# Nanobody design against an aphid Alba-like protein

A glutamate, its negative charge set among the strands of a sheet, was the most distinctive residue of this site on the DNA/RNA-binding protein Alba-like from Aphidomorpha. The binder was a 113-residue nanobody, and both chains are numbered sequentially.

Target: MSSLAASSETALVKEVFVSLKTPLKCHISRAVKHLELDNSILILNGLGKAIKNTIEIALQLQEKFQDTIIFDIQTSTAEIKDILEPLNEDDDYEGRTRSLSSIHIKISK

Starting nanobody: QVQLQESGGGLVQPGGSLRLSCAASGTSSIIFLNGWYRQAPGKERELVASITSVDITNYAESVEGRFTISRDNVKNTLYLQMNSLKPEDTAMYYCRDDPEGSWGQGTQVTVSS

Co-folded model of the target and the binder:
Amino acid sequence: MSSLAASSETALVKEVFVSLKTPLKCHISRAVKHLELDNSILILNGLGKAIKNTIEIALQLQEKFQDTIIFDIQTSTAEIKDILEPLNEDDDYEGRTRSLSSIHIKISK
Amino acid sequence: QVQLQESGGGLVQPGGSLRLSCAASGTSSIIFLNGWYRQAPGKERELVASITSVDITNYAESVEGRFTISRDNVKNTLYLQMNSLKPEDTAMYYCRDDPEGSWGQGTQVTVSS
Repeated sequence: MSSLAASSETALVKEVFVSLKTPLKCHISRAVKHLELDNSILILNGLGKAIKNTIEIALQLQEKFQDTIIFDIQTSTAEIKDILEPLNEDDDYEGRTRSLSSIHIKISK
Repeated sequence: QVQLQESGGGLVQPGGSLRLSCAASGTSSIIFLNGWYRQAPGKERELVASITSVDITNYAESVEGRFTISRDNVKNTLYLQMNSLKPEDTAMYYCRDDPEGSWGQGTQVTVSS
């Protein structure tokens, strides 16, 4: 055991923004590896269409780790400023504000 | 394309304070402003402070206790409160976002007597 391990008593935090382009198995495999570390925290963020997959990952982690992990789930609404690129540089750029739902799942021991 | 704009830098005496701000605009992609980095001349860019979507913070050892990172989720604006500034804090400061990982042009902080 090194002095670095002792000086890093803060939790080992990993934050993931779940991608629909990444296979679900890859997200789960990486999450499992992190949660096997002592004093680990994993944060899964699902934005919009990614919410379903984010929940699915969490459910599979619950199946694997059972009562050894704790979930803290928060939802939020984010305001997104869409800057639509004008076809002509001389046109006014268009800013649009819309709301997007998100889920934030904190997983700890 | 996400565009990040840092502000609030300046010239300050040792022991002084500054508050940096970062705002984002750009594409329709959702982003989270996640941290502050700094780069002194001739050195590599280093993490100063980070904050997660659930407000877990982390600080470089050299700034812990002196700097505070925060985010206004309504305005989607990231802040860095810098107290007890030292000459070694002199650097260009950059904010960063997730998931795109963009950088702005930075804001200069200069601490000199």

The glutamate, E15, lay against the nanobody's CDR2. CDR3 met the target's F17, while CDR1 reached from F17 across to I80 and R98. Every structure and every effect on binding described here was predicted by computer, and none was measured. Each round mutated the template, meaning the best design up to that point, and was compared with it. Mutated positions always belong to the nanobody.

## Round 1: positions 29 and 53

The mutations were S to L at position 29 in CDR1 and S to G at position 53 in CDR2. S29 had grazed the target's I80. S53 had hydrogen-bonded to the target's E15, N45 and H104, with its backbone also bonding to E15.

Predicted affinity was lower, and no reliable pose emerged. Losing the serine hydroxyl was a plausible cause, though the leucine may have contributed.

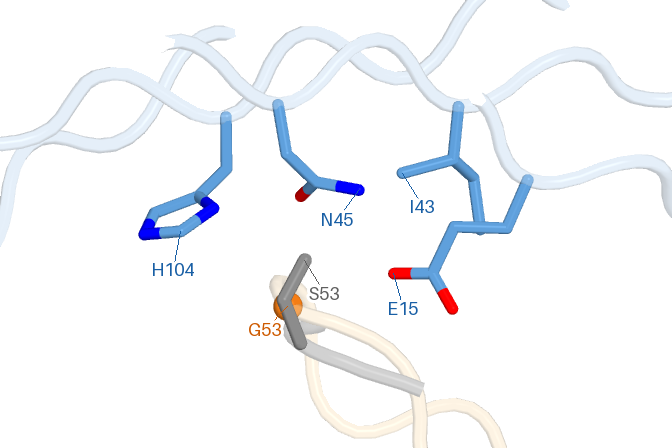
S to G at position 53 near the target's E15, N45 and H104, with the old side chain gray, the new one orange and target residues blue. Only one of the repeated predictions is pictured each time, with dashes for its possible hydrogen bonds; the description keeps to bonds found in a majority of the models.

## Round 2: positions 27 and 53

This round paired T to W at position 27 in CDR1 with S to Y at position 53. T27 had brushed the target's K81, D82 and I83, and S53 had sat among E15, N45 and H104.

The variant underperformed badly in silico and could not be placed with confidence. Tyrosine carries its hydroxyl much farther out than serine and probably did not fit, although the tryptophan's effect was not separable.

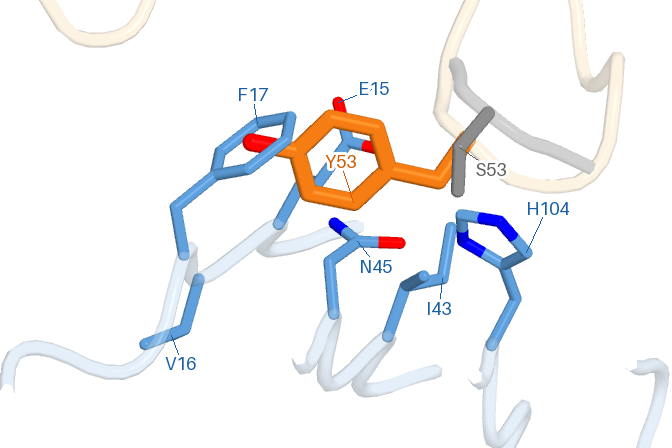
S to Y at position 53, laid onto the earlier pose near the target's E15, F17, N45 and H104.

## Round 3: position 53

The sole mutation was S to D at position 53, replacing the hydroxyl in the target's E15, N45 and H104 cluster.

Predicted affinity fell sharply, leaving no trustworthy pose. Aspartate is larger, cannot normally donate a side-chain hydrogen bond and would bring negative charge up to E15, all likely liabilities.

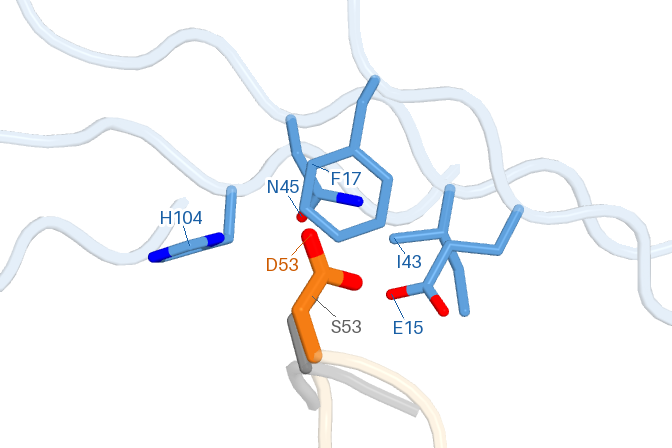
S to D at position 53, laid onto the earlier pose near the target's E15, N45 and H104.

## Round 4: positions 32, 53 and 54

S to D at position 53 came with F to I at position 32 in CDR1 and V to A at position 54 in CDR2. Beside the serine's polar network, F32 had rested against the target's F17 and H104, and V54 against I43.

The set was predicted to weaken binding greatly, and its placement was uncertain. The aspartate had done similar harm alone, so little could be learned about the other mutations.

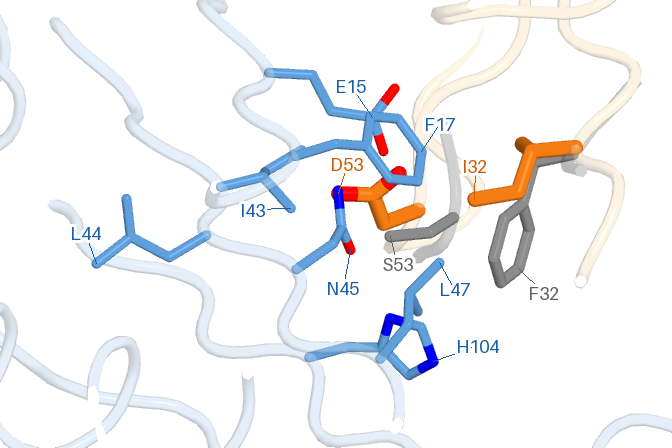
S to D at position 53 and F to I at position 32, laid onto the earlier pose near the target's E15, F17, L47 and H104.

## Round 5: positions 53 and 99

The mutations were S to N at position 53, facing the target's E15, and P to I at position 99 in CDR3, where proline had touched the target's F17.

Predicted affinity was much lower, with no dependable pose. Asparagine can donate hydrogen bonds but may have had the wrong size or geometry. The isoleucine could also have been responsible.

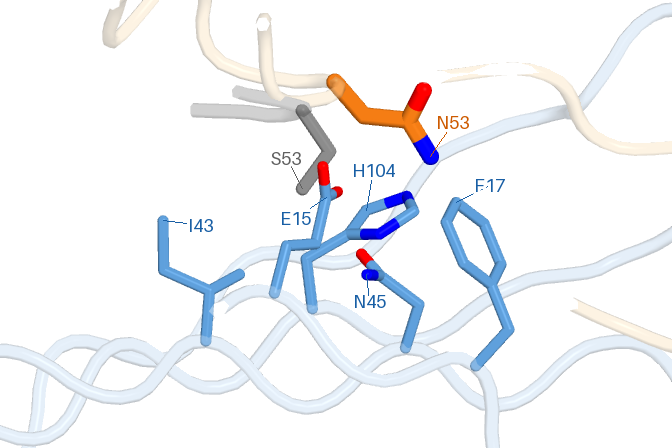
S to N at position 53 near the target's E15, N45 and H104.

## Round 6: position 55

D to G at position 55 replaced a CDR2 residue that had made no consistent contact with the target.

Predicted affinity was essentially unchanged, and the starting design remained the template. Glycine made no lasting contact either, suggesting that this side chain mattered little to the interface.

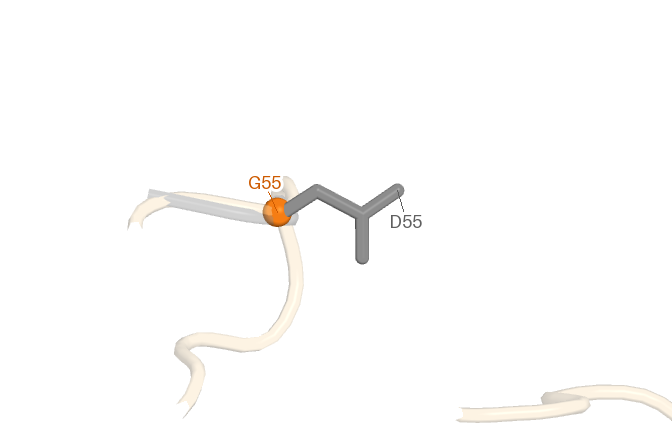
D to G at position 55, with no target residue close enough to draw.

## Round 7: positions 31 and 98

This round combined I to V at position 31 in CDR1 with D to A at position 98 in CDR3. I31 had no regular partner on the target. The nanobody's D98 had touched the target's F17 while lying close to E15, another acid.

Predicted affinity rose, and the variant became the template. A98 kept the F17 contact without the charge, and the nanobody's V54 gained contact with the target's K106. V31 still had no partner, so relief of repulsion was the likelier explanation, although neither mutation was tested alone.

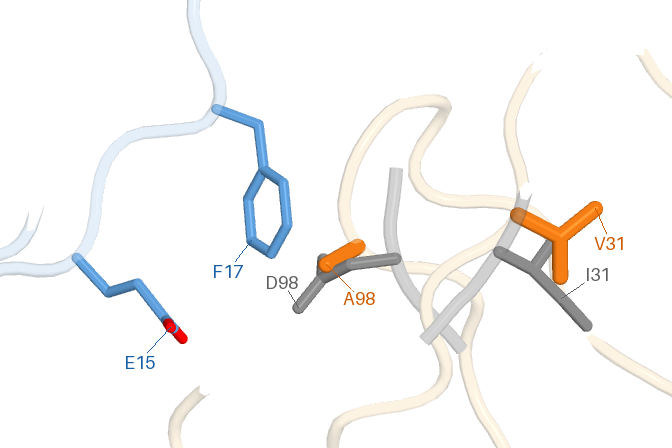
D to A at position 98 and I to V at position 31, with the target's E15 and F17.

## Round 8: position 28

The mutation was S to D at position 28 in CDR1, where the backbone had hydrogen-bonded to the target's R98.

The variant performed about like the template in silico and was not kept. D28 only skimmed R98, so the opposite charges apparently gained little in this pose.

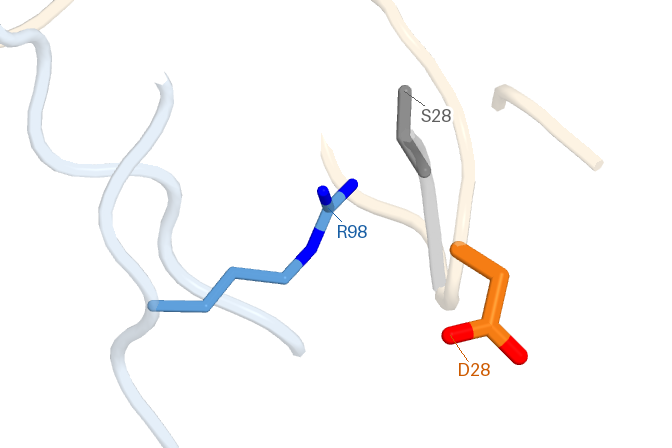
S to D at position 28 beside the target's R98, with the old binder laid onto the new pose.

## Round 9: positions 28 and 53

S to E at position 28 accompanied S to L at position 53. These serines had bonded to the target's R98 and its E15 cluster, respectively.

Predicted affinity fell steeply, and no convincing pose was found. A bulky hydrocarbon among polar partners made the leucine the stronger suspect, without clearing the glutamate.

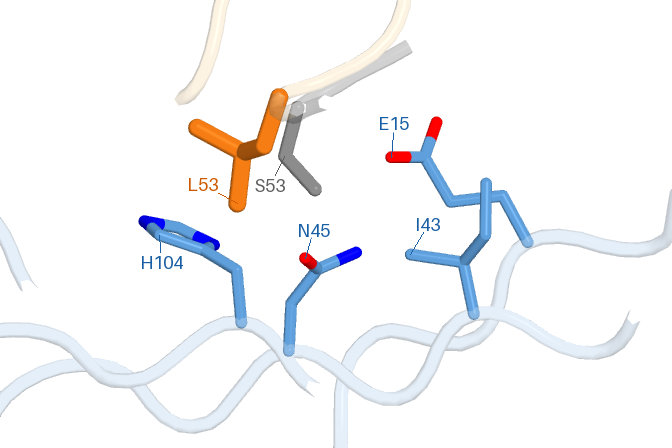
S to L at position 53, laid onto the earlier pose near the target's E15, N45 and H104.

## Round 10: position 32

F to W at position 32 enlarged a ring that, in this template, had leaned on the target's F17.

The variant outperformed the template in silico and replaced it. W32 touched the target's F17, L47 and H104, and the nanobody's I56 picked up the target's I41. The broader ring probably covered more of the hydrophobic surface.

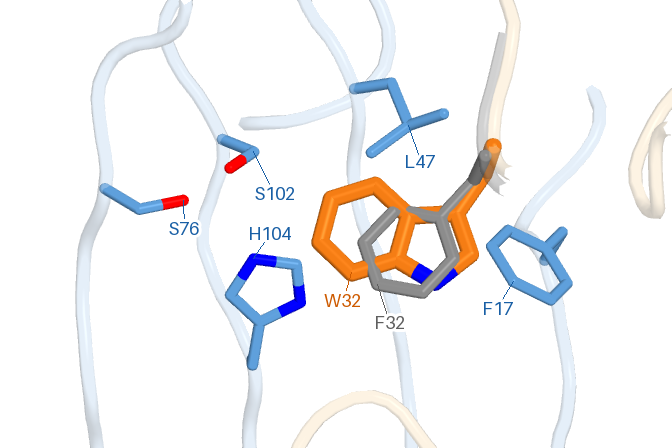
F to W at position 32 near the target's F17, L47 and H104.

## Round 11: position 52

The mutation was T to V at position 52 in CDR2, where threonine had nestled against the target's E15 and I43.

It was predicted to weaken binding severely, and the pose became unreliable. Valine has nearly the same shape, so the hydroxyl probably mattered, perhaps by supporting the loop or suiting the charged neighbour. The contacts did not establish how.

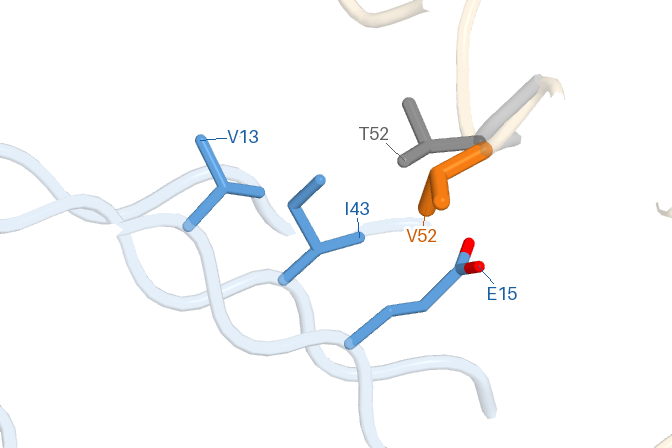
T to V at position 52, laid onto the earlier pose near the target's V13, E15 and I43.

## Round 12: positions 28, 32 and 99

The mutations were S to D at position 28, W to F at position 32 and P to L at position 99. S28 had lightly touched the target's D82 and R98, W32 had covered F17, L47 and H104, and P99 had met F17.

Predicted affinity was higher, making this the new template. D28 formed a salt bridge with the target's R98 despite lying near the acidic D82, and the nanobody's S29 gained hydrogen bonds to D82 and the K81 backbone. F32 retained only F17, and I30 lost the target's L47, but L99 reached both F17 and L47. Leucine may have taken over surface the tryptophan had covered, though no single mutation could be credited.

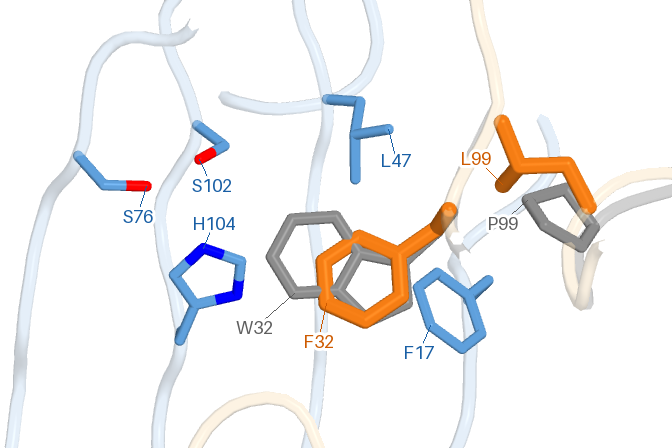
W to F at position 32 and P to L at position 99 near the target's F17, L47 and H104.

## Round 13: positions 57 and 58

T to I at position 57 and N to R at position 58 altered CDR2 residues that had lacked stable target contacts.

Predicted affinity was far lower. R58 hydrogen-bonded to the backbone of the target's A11, while I57 found no partner. The pose shifted, and CDR1 lost hydrogen bonds from G26 to the target's I83 and from S29 to K81 and D82, which probably outweighed the new bond.

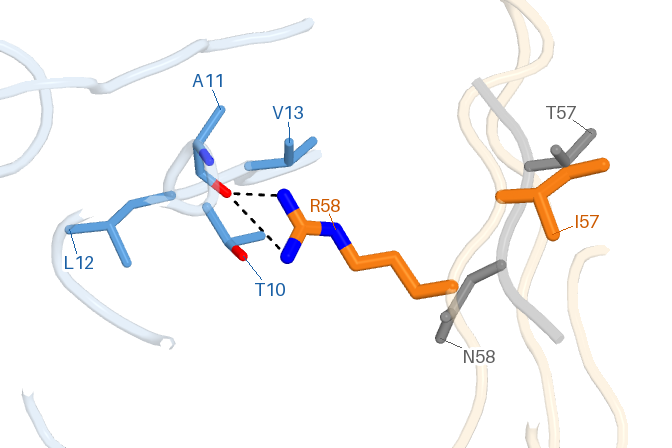
N to R at position 58 and T to I at position 57 near the target's T10, A11, L12 and V13.

## Round 14: positions 28, 53 and 56

This round made D to G at position 28, S to F at position 53 and I to L at position 56 in CDR2. D28 had paired with the target's R98, S53 had bonded to E15, N45 and H104, and I56 had touched V13.

The variant underperformed by a wide margin in silico. F53 lay against the target's F17 and H104 but kept only its backbone bond to E15. G28 lost the salt bridge, L56 merely grazed the target's I43, and the nanobody's G26 and S29 lost hydrogen bonds. New contacts, from T27 to the target's I83 and from I30 to L47, apparently did not compensate.

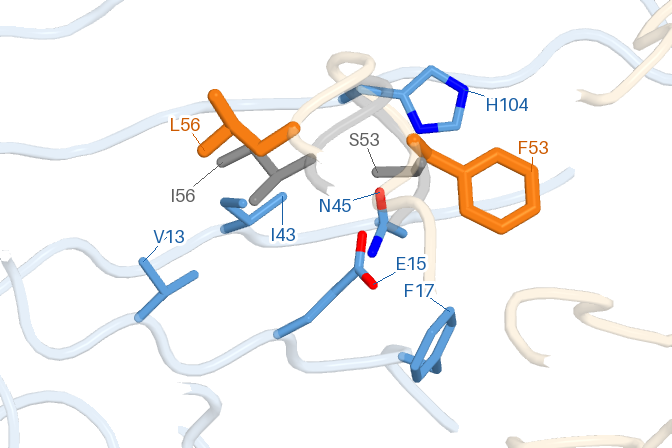
S to F at position 53 and I to L at position 56 near the target's V13, E15, F17 and H104.

## Round 15: position 32

F to A at position 32 removed the ring that had sat against the target's F17.

Predicted affinity fell heavily. A32 still touched F17, but the nanobody's L99 lost the target's F17 and L47, and I30 lost R98. A large ring here probably supported its neighbours as well as making its own contact.

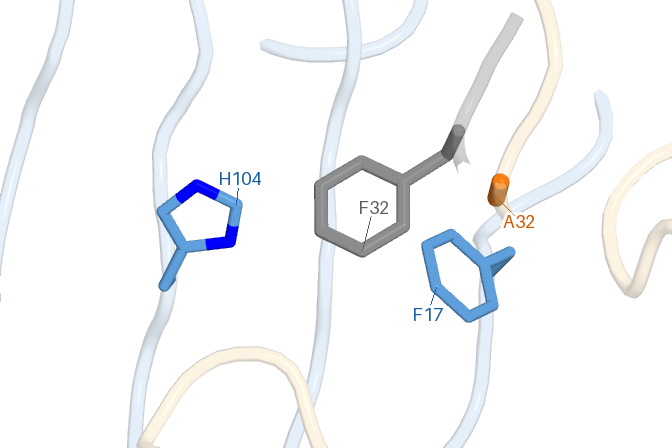
F to A at position 32 near the target's F17 and H104.

## Round 16: positions 28 and 53

D to Y at position 28 replaced the partner of the target's R98, and S to T at position 53 added a methyl group within the E15 network.

The pair was predicted to weaken binding substantially. Y28 rested on the target's D82 without a salt bridge, and T53 kept hydrogen bonds to E15 and N45 but lost the one to H104. The pose moved, costing the nanobody's G26 and S29 hydrogen bonds, although T27 and I56 gained contacts. Even threonine may have been too large, but the tyrosine confounded that reading.

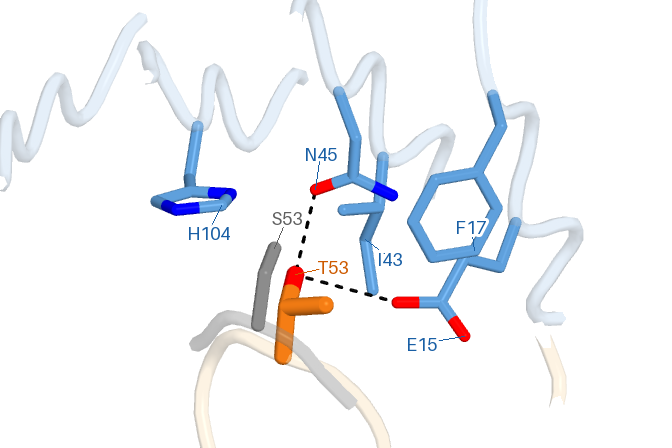
S to T at position 53 near the target's E15, F17, N45 and H104.

## Round 17: position 58

N to R at position 58 was made alone, replacing an asparagine with no persistent target contact.

Predicted affinity was lower. R58 found no steady partner, and the nanobody's I30 lost the target's I80, a distant effect with no clear explanation. The greater loss in round 13 suggested that the isoleucine at position 57 had added harm there.

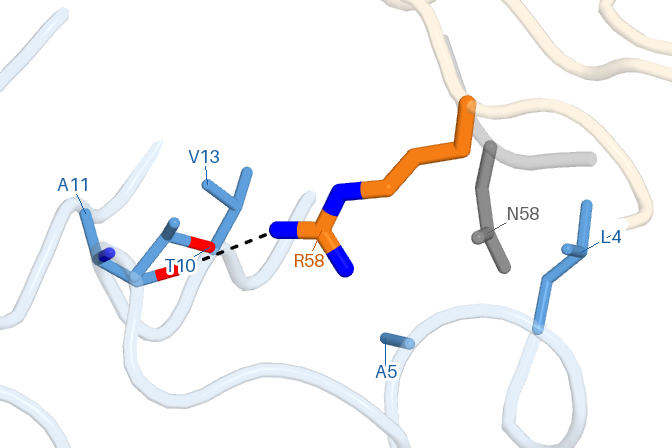
N to R at position 58 near the target's T10, A11 and V13.

## Round 18: positions 26 and 54

The mutations were G to P at position 26 in CDR1 and V to N at position 54. G26 had shared a backbone hydrogen bond with the target's I83, and V54 had lain against I43 and K106.

The variant strongly underperformed in silico, with no credible pose. Proline restricts the backbone and lacks an amide hydrogen, while asparagine is a polar substitute for a hydrophobic contact. Either could have explained the loss.

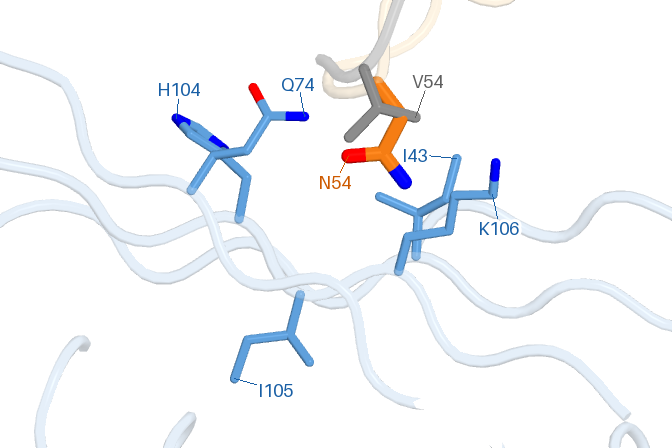
V to N at position 54, laid onto the earlier pose near the target's I43, H104 and K106.

## Round 19: positions 28 and 30

D to S at position 28 came with I to P at position 30 in CDR1. D28 had formed the salt bridge to the target's R98, and I30 had contacted I80, R98 and L100.

Predicted affinity was much lower. S28 touched D82 and bonded to R98 through its backbone, P30 retained only L100, and the nanobody's G26 and S29 lost hydrogen bonds. Since serine and aspartate had been comparable in round 8, albeit in another template, the proline was the likelier cause.

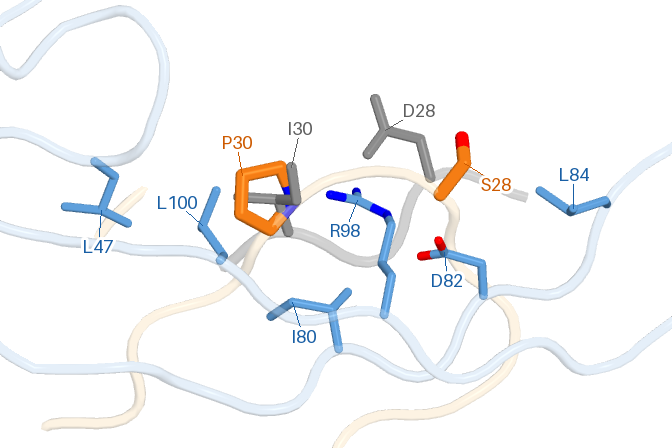
I to P at position 30 and D to S at position 28 near the target's I80, D82, R98 and L100.

## The best design and what the target wants

The round 12 design was best overall, with a confidently modelled interface and far higher predicted affinity than the start. It carried S to D at position 28, I to V at position 31, D to A at position 98 and P to L at position 99.

Final nanobody: QVQLQESGGGLVQPGGSLRLSCAASGTDSIVFLNGWYRQAPGKERELVASITSVDITNYAESVEGRFTISRDNVKNTLYLQMNSLKPEDTAMYYCRDALEGSWGQGTQVTVSS

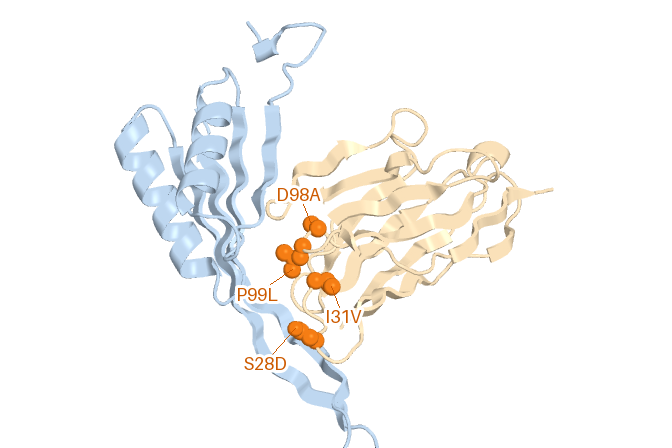
The final complex, with the target pale blue, the binder pale orange and side chains differing from the start as orange spheres.

Around the target's E15, the predictions favored small hydroxyl-bearing residues: threonine at nanobody position 52 and serine at 53, which also bonded to N45 and H104. Every variant lacking that serine did worse, though only aspartate was tested alone. Beside these, the preferred design kept V54 against the target's I43 and K106, and I56 against V13.

Over the target's F17 and L47, they favored an aromatic at position 32, either tryptophan or, with leucine at 99, phenylalanine, and an uncharged alanine at 98. Along the target's E79 to I83 strand, the best model had hydrogen bonds from the nanobody's G26, S29 and framework V74, with I30 covering the target's I80 and L100. Aspartate at 28 paired with the target's R98, but only in combination with other mutations.

The predictions argued against acids near E15, bulk at 53, valine at 52, alanine at 32 and arginine at 58, and more tentatively against proline at 26 or 30.